Designing a minibinder against a bacterial metallopeptidase family protein

The target is a bacterial protein of the metallopeptidase family, or possibly one domain of it.

Target sequence: MPIVPGQSGPRPAWYRRLPPALRRVAAASDRVPTLPLNAGPSLRALVARLPSALATGRPGPVQVVAQELAEGICRALGVPPVVVRVERRRPPLHGGELQGLYEATDRRSRPRVTVWMLTAKRGQVVAYRTFLRTLLHELCHHLDYDLLRLRDSLHTQGFYQRESSLFHALDAGRVDAPTSIEG

Starting binder, 90 residues: MSEEEELEKLAEELKKILVKRLEELAEEKGLEDYLPIHVGKGAVYVPLFDEDGDVKFHAGVNVPEMAKTKEDVKKFFEELYEEVEEELNR

Computed backbone of the complex, before any changes:
């Protein structure tokens, strides 16, 4: 039973702070609340491997799974793949927690996504849902540029709706019962 | 030296203060593990997700994209805090 993406209430106030050109980008982003990912058996199998890969505590096994997952998603959505790097710990930033990074490189290289395995505060391996959501978050920047052809990849309501759309398509294939709360 | 550099410098100072205030707010509400705070250069975003993982609320400031004056920077960072506080009180 699909859940209709909840879009209620007014748009965030910060849209009004944007210059007109970026407001148009935000509007275009918001017109695409879902992505049509049909997660077949191979993608679902990759997602199912994430918890045990994460449990190794080693970036290598996690990176193999994450790279294959990103490639499968890109192929299913008809865009070029990205390079995925998984590393253990990133130096702390000025407050907050940053678990991933998207970098558009020059035209001769594929873009990069980096995801860090350990929480900044406690140095513990991130939960499966956190890792997957972070990977998809960074991948959504790639999709904003290469699938949606947006000039900028803003953190709009549409951006987060698309991220959640991908998460649900992939997570629904797990055999585990949903846990109550994950970030 | 430039006005843009001065705005970014102010934004970094206010970012540190805002993040600390948001962390204290989350602790007060018992939500330390549930309030994501995403930071970047001159930027803070707070997406809130429901139990199903769907976005229900988001607020953000990105000084390079949004602010023209020091008053903008101060106002936008304070408004972000107020928006999050209001949302957590619903």
């Amino acid at each position: 039973m699909p859940i209709v993406p909840g879009q209620s209430g007014p748009r965030p106030a910060w849209y009004r702070r944007l210059p007109p050109a970026l407001r148009r980008v935000a509007a275009a982003s918001d017109r695409v609340p879902t992505l049509p990912l049909n997660a077949g058996p191979s993608l679902r199998a990759l997602v199912a491997r994430l918890p045990s890969a994460l449990a190794t505590g080693r970036p290598g096994p996690v990176q193999v799974v994450a790279q294959e997952l990103a490639e499968g998603i890109c192929r299913a959505l008809g865009v070029p793949p990205v390079v995925v790097r998984v590393e253990r710990r990133r130096p702390p930033l000025h407050g907050g927690e940053l678990q991933g990074l998207y970098e558009a490189t020059d035209r001769r290289s594929r873009p990069r996504v980096t995801v860090w395995m350990l929480t900044a505060k406690r140095g513990q391996v991130v939960a499966y849902r956190t890792f997957l959501r972070t990977l998809l978050h960074e991948l959504c920047h790639h999709l904003d540029y290469d699938l949606l052809r947006l000039r900028d990849s803003l953190h709009t309501q549409g951006f987060y709706q698309r991220e959640s759309s991908l998460f649900h398509a992939l997570d629904a294939g797990r055999v585990d019962a949903p846990t109550s709360i994950e970030g | 030296m430039s006005e843009e550099e001065e705005l970014e410098k102010l934004a970094e100072e206010l970012k540190k203060i805002l993040v600390k205030r948001l962390e204290e707010l989350a602790e007060e509400k018992g939500l330390e593990d549930y309030l994501p705070i995403h930071v970047g250069k001159g930027a803070v975003y707070v997406p809130l997700f429901d139990e199903d993982g769907d976005v229900k609320f988001h607020a953000g400031v990105n000084v390079p994209e949004m602010a023209k004056t020091k008053e903008d920077v101060k106002k936008f960072f304070e408004e972000l805090y107020e928006e999050v506080e209001e949302e957590l009180n619903r």

The site spans helices and loops of the target and combines aromatic side chains (Trp14, His155, Tyr160) with charged ones (Arg17, Glu97, Arg133). Each round makes one or two swaps in the best design so far. All structures and outcomes here are computed, and none has been verified by measurement.

1. How does the His58→Asn variant fare against the starting design? Prediction: It fares far better and is carried forward. On the binder's third strand, His58 rests against target Pro12, Trp14, Thr156, Gln157 and Tyr160 and hydrogen-bonds to the Gln157 backbone. Asn keeps the Pro12 and Tyr160 contacts while hydrogen-bonding to Trp14, Gln157 and the His155 backbone. A compact amide, able to donate and accept hydrogen bonds, seems to suit this pocket better than a ring.

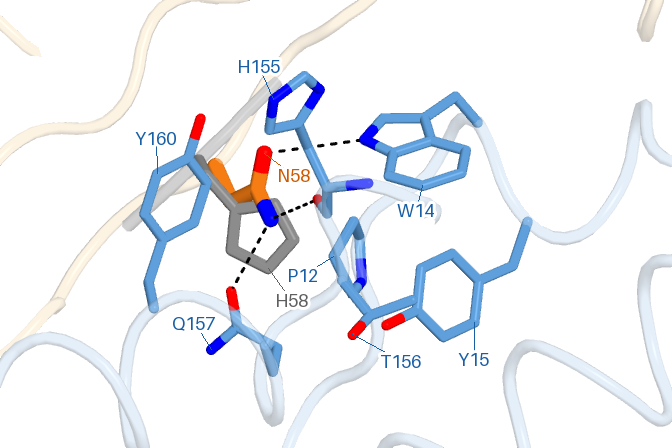
His58→Asn, with the old side chain gray, the new one orange, and target residues including Trp14, His155 and Gln157 blue. Only one of the repeated predictions is pictured each time, with dashes for its possible hydrogen bonds; the text goes by what most predictions agree on, which may be fewer bonds.

2. Would Asp33→Met with Tyr45→Leu help or hurt the interaction? Prediction: Hurt badly, so both are dropped. Binder loop residue Asp33 forms a salt bridge with target Arg122, and Tyr45, on the second strand, lies against target Trp14 and His155. The variant cannot be placed reliably on the target. Losing the aromatic surface may matter, but neither swap is tested alone.

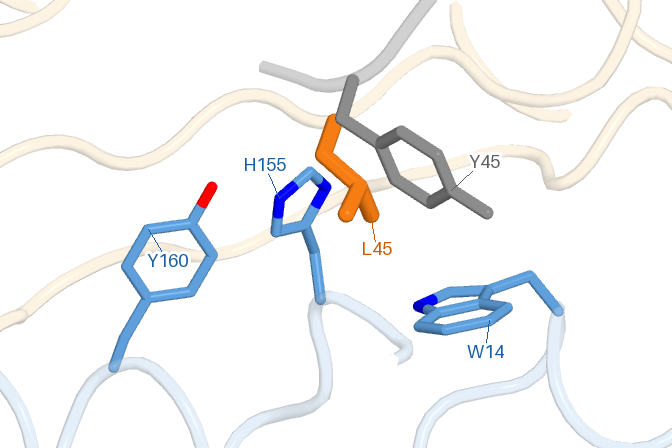
Tyr45→Leu beside target Trp14, His155 and Tyr160.

3. If built, would a variant with His38→Phe and Asn58→Glu beat the best design so far? Prediction: Probably not; it would fall far short. His38, on the binder's first strand, touches target His137 and hydrogen-bonds to Tyr160, a bond Phe cannot make. Glu adds length and charge to the pocket holding binder Asn58. Either could be costly, but no dependable arrangement emerges to show the new contacts.

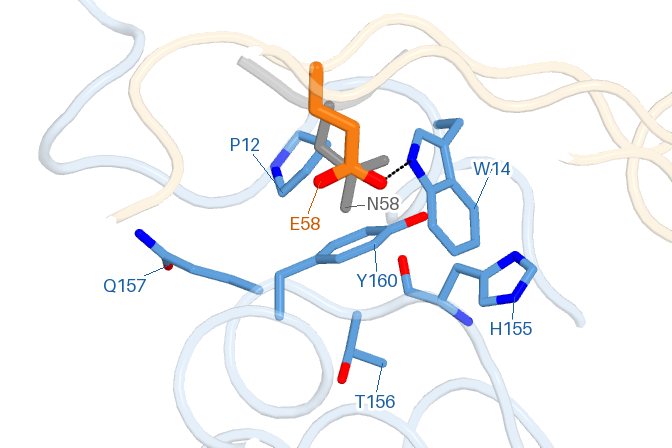
Asn58→Glu among target Pro12, Trp14, His155 and Tyr160.

4. How does pairing Asp33→Glu with His38→Asn compare with the best design so far? Prediction: It fares better, and both swaps stay. Binder Asn38 keeps the hydrogen bond to target Tyr160 without the old ring's packing. Glu33 gives up the salt bridge to target Arg122 and only grazes Ala127 and Arg129. Elsewhere, binder Val55 reaches target Gln161, binder Glu23 nears target Glu97, and binder Asn58 loses its bond to Gln157. These mixed changes do not clearly explain the gain or credit either swap.

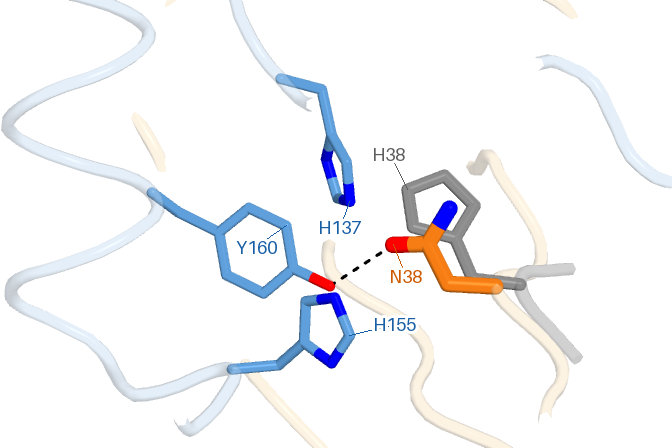
His38→Asn near target His137, His155 and Tyr160.

5. Would Glu23→Gln help or hurt? Prediction: Neither, really, so Glu stays. On the binder's first helix, Gln replaces a like-charge encounter with target Glu97 by a hydrogen bond. That looks favorable, but perhaps water already screens the repulsion.

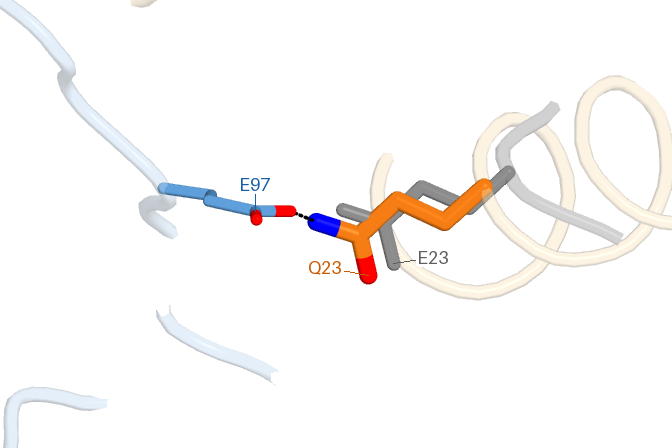
Glu23→Gln opposite target Glu97.

6. Would a binder carrying Lys56→Ile and Met66→Gln outdo the best design so far? Prediction: Probably not; they would be even, and neither swap is kept. Third-strand Lys56 only brushes target Gln157, and Ile makes no lasting contact. In a binder loop, Met66 lies against target Trp14, Arg17 and Leu18. Gln retains the latter two contacts and hydrogen-bonds to the Trp14 backbone, apparently a fair trade.

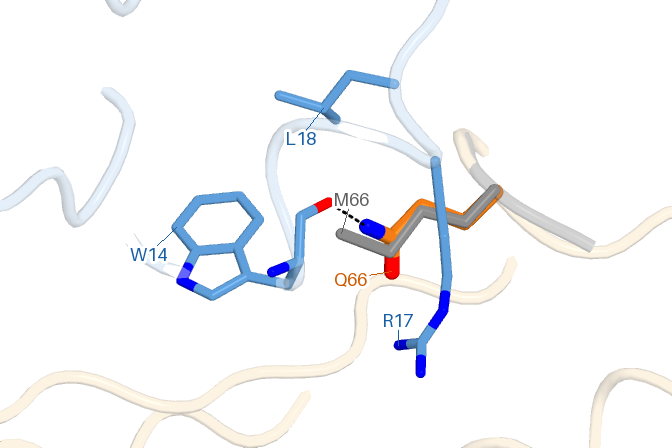
Met66→Gln beside target Trp14, Arg17 and Leu18.

7. How does Lys16→Glu fare against the best design so far? Prediction: About equally, and it is set aside. Lys16, on the binder's first helix, leans on target His94, whereas Glu finds no steady partner. That contact seems to contribute little.

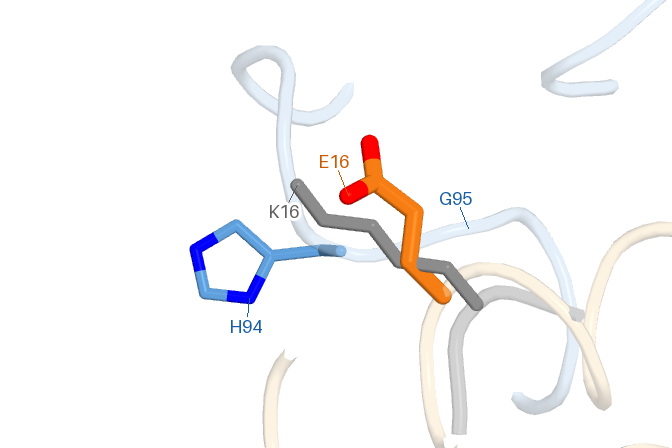
Lys16→Glu near target His94 and Gly95.

8. Would Asn58→His help or hurt at this stage? Prediction: Hurt, so Asn remains. The restored ring adds packing against target Trp14 and Thr156 and still bonds to the His155 backbone, but the hydrogen bond to Trp14 disappears. Binder Val55 also loses touch with target Gln157. Extra packing apparently cannot make up for these losses.

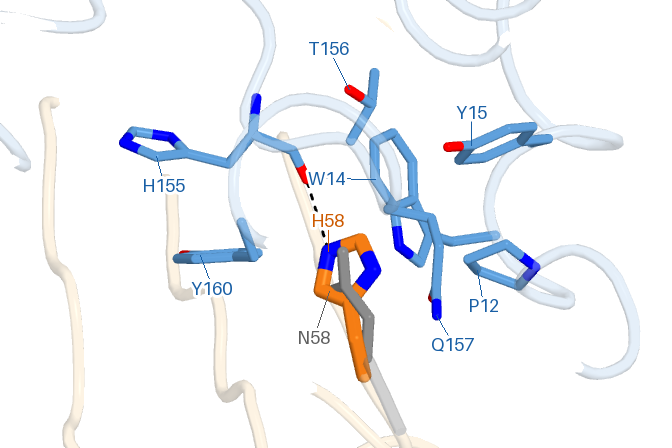
Asn58→His among target Trp14, His155, Thr156 and Gln157.

9. If built, would the Lys16→Val variant beat the best design so far? Prediction: Probably not; they would tie, so Lys stays. Val touches both His94 and Gly95 in the target loop. With positive, negative and nonpolar side chains faring alike, this binder position appears tolerant.

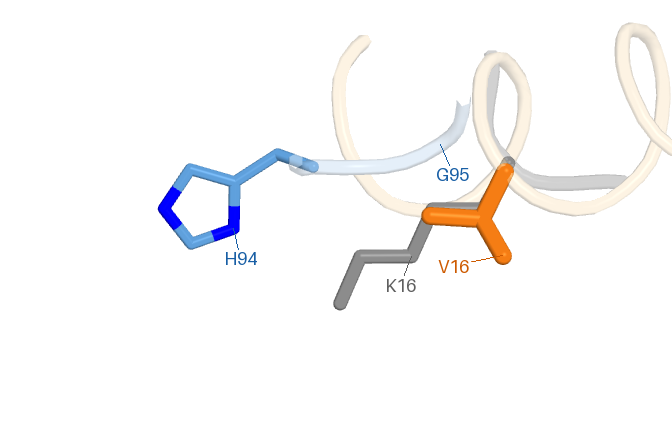
Lys16→Val near target His94 and Gly95.

10. How does Asn58→Asp compare with the best design so far? Prediction: It fares far worse. Asp is nearly the same shape and still meets target Pro12 and Tyr160, but the hydrogen bonds to Trp14 and the His155 backbone vanish. The likely trouble is that a carboxylate cannot donate a hydrogen bond and is costly to shield from water.

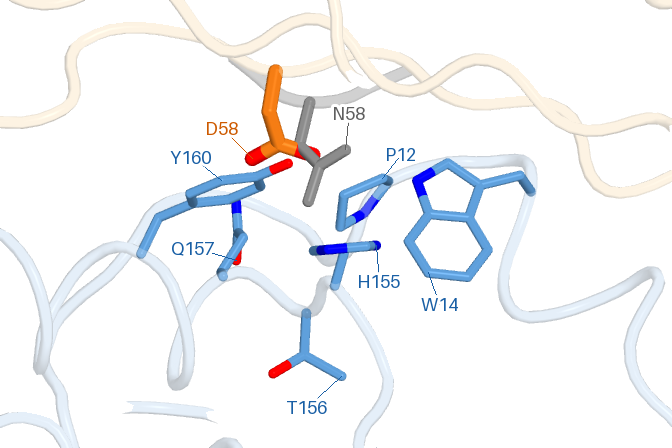
Asn58→Asp among target Pro12, Trp14, His155 and Tyr160.

11. Would Lys16→Glu together with Met66→Gln help or hurt? Prediction: Neither, and the design stays unchanged. Binder Glu16 again lets go of target His94, while Gln66 exchanges packing against target Trp14 for a bond to its backbone. Combining them reveals no hidden benefit.

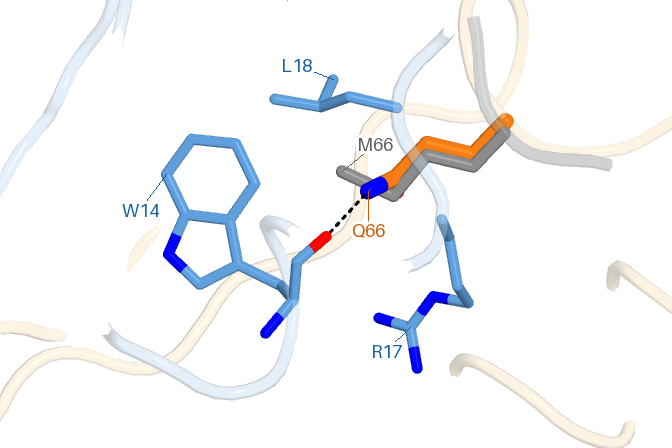
Met66→Gln with target Trp14, Arg17 and Leu18.

12. Would a binder with Phe49→Lys and Val55→Phe surpass the best design so far? Prediction: Probably not; it would trail by a wide margin. Second-strand Phe49 sits against target Arg133 and Tyr160. Lys loses that packing and gains a salt bridge to target Glu163, but brings positive charge near Arg133. In the adjoining binder loop, Phe55 touches the same residues as Val, while binder Asn58 loses its bond to target Trp14. Repulsion, lost packing or added bulk could each contribute.

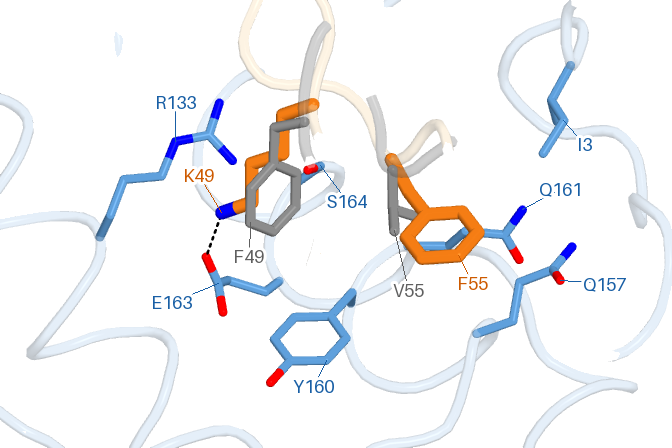
Phe49→Lys and Val55→Phe near target Arg133, Tyr160, Gln161 and Glu163.

13. How does Asn58→Glu fare on its own? Prediction: Far worse than the best design so far. Glu lies against target Trp14 and Tyr160 but loses the Pro12 contact and both hydrogen bonds. Since the shorter Asp also does poorly, the acidic group is a likelier cause than length alone.

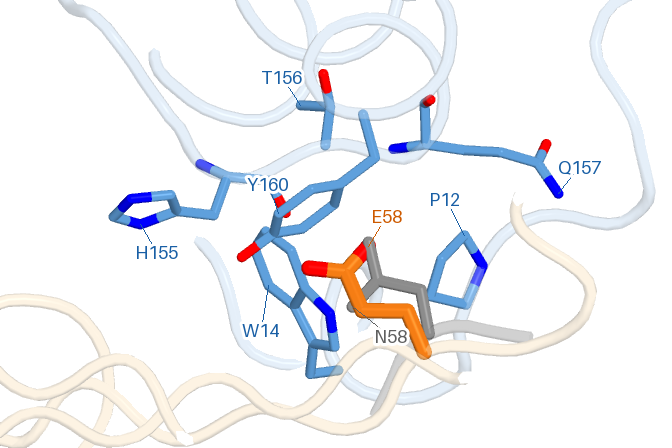
Asn58→Glu beside target Pro12, Trp14, His155 and Tyr160.

14. Would Glu79→Asp help or hurt? Prediction: Neither, really, so Glu is retained. From the binder's second helix, either acid forms a salt bridge with target Arg17, suggesting that this flexible partner accommodates both lengths.

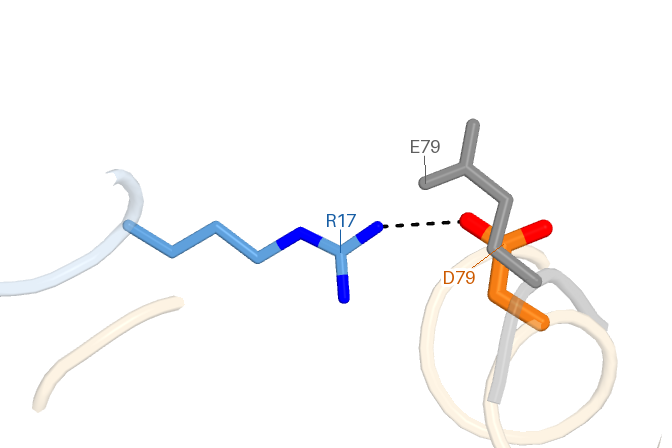
Glu79→Asp opposite target Arg17.

15. If built, would a variant with Met66→Trp and Phe76→Asp beat the best design so far? Prediction: Probably not; it would fall short. Binder Trp66 touches target Trp14 and Arg17 but misses Leu18. On the second helix, Asp76 replaces Phe's packing against target Arg17 with a salt bridge. Lost nonpolar contact may outweigh the new charge pair, though the swaps' effects cannot be separated.

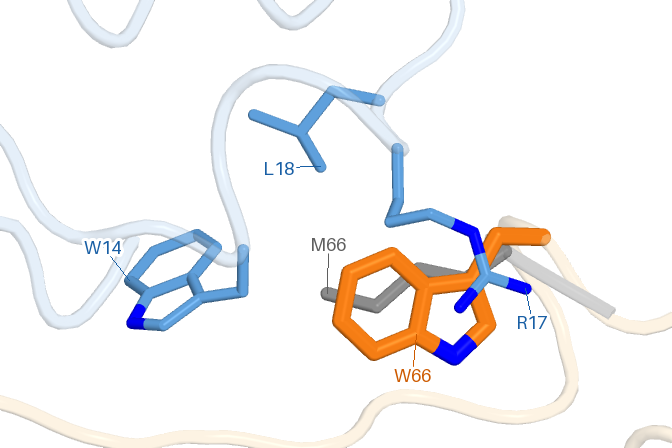
Met66→Trp beside target Trp14, Arg17 and Leu18.

16. How does Gly60→Phe compare with the best design so far? Prediction: It fares far worse. Gly60, on the binder's third strand, scarcely meets target Trp14 and Arg17. Phe presses against Trp14, but binder Tyr45 loses its own contact there. Binder Asn58 loses its packing with target Pro12 and now bonds to Trp14 through its backbone instead of its side chain. The added ring probably crowds its neighbors out of place.

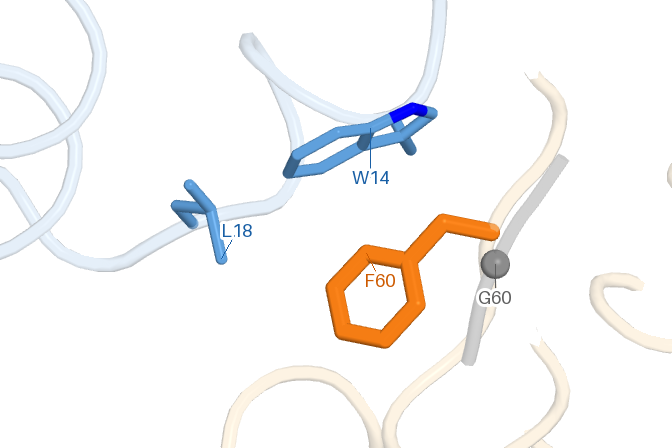
Gly60→Phe near target Trp14 and Leu18.

The best design overall comes from round 4. It carries Asp33→Glu, His38→Asn and Asn in place of His58, and is predicted to fare far better than the start, with a confidently modelled interface.

Final sequence: MSEEEELEKLAEELKKILVKRLEELAEEKGLEEYLPINVGKGAVYVPLFDEDGDVKFNAGVNVPEMAKTKEDVKKFFEELYEEVEEELNR

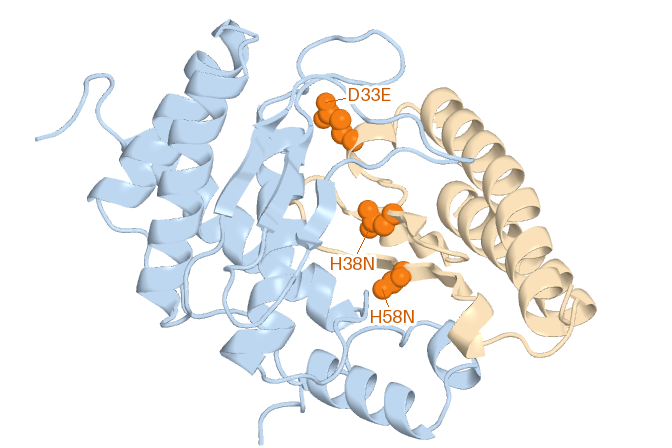
The final complex, with the target pale blue, the binder pale orange and the changed side chains as orange spheres.

Above all, the predictions favor a small neutral amide at binder position 58, hydrogen-bonded to target Trp14 and the His155 backbone. His does worse there, and acids far worse. They also favor keeping Gly60, where a bulky ring appears to disturb the contacts around target Trp14.

Evidence from paired swaps is less certain. It supports a hydrogen-bonding side chain at binder position 38 for target Tyr160, aromatic rings at binder positions 45, 49 and 76, and compact Val at 55. Binder positions 16, 23 and 79 tolerate the swaps tried, and 66 accepts Met or Gln. The predictions discourage trading aromatic packing for salt bridges, especially when that puts positive charge beside target Arg133.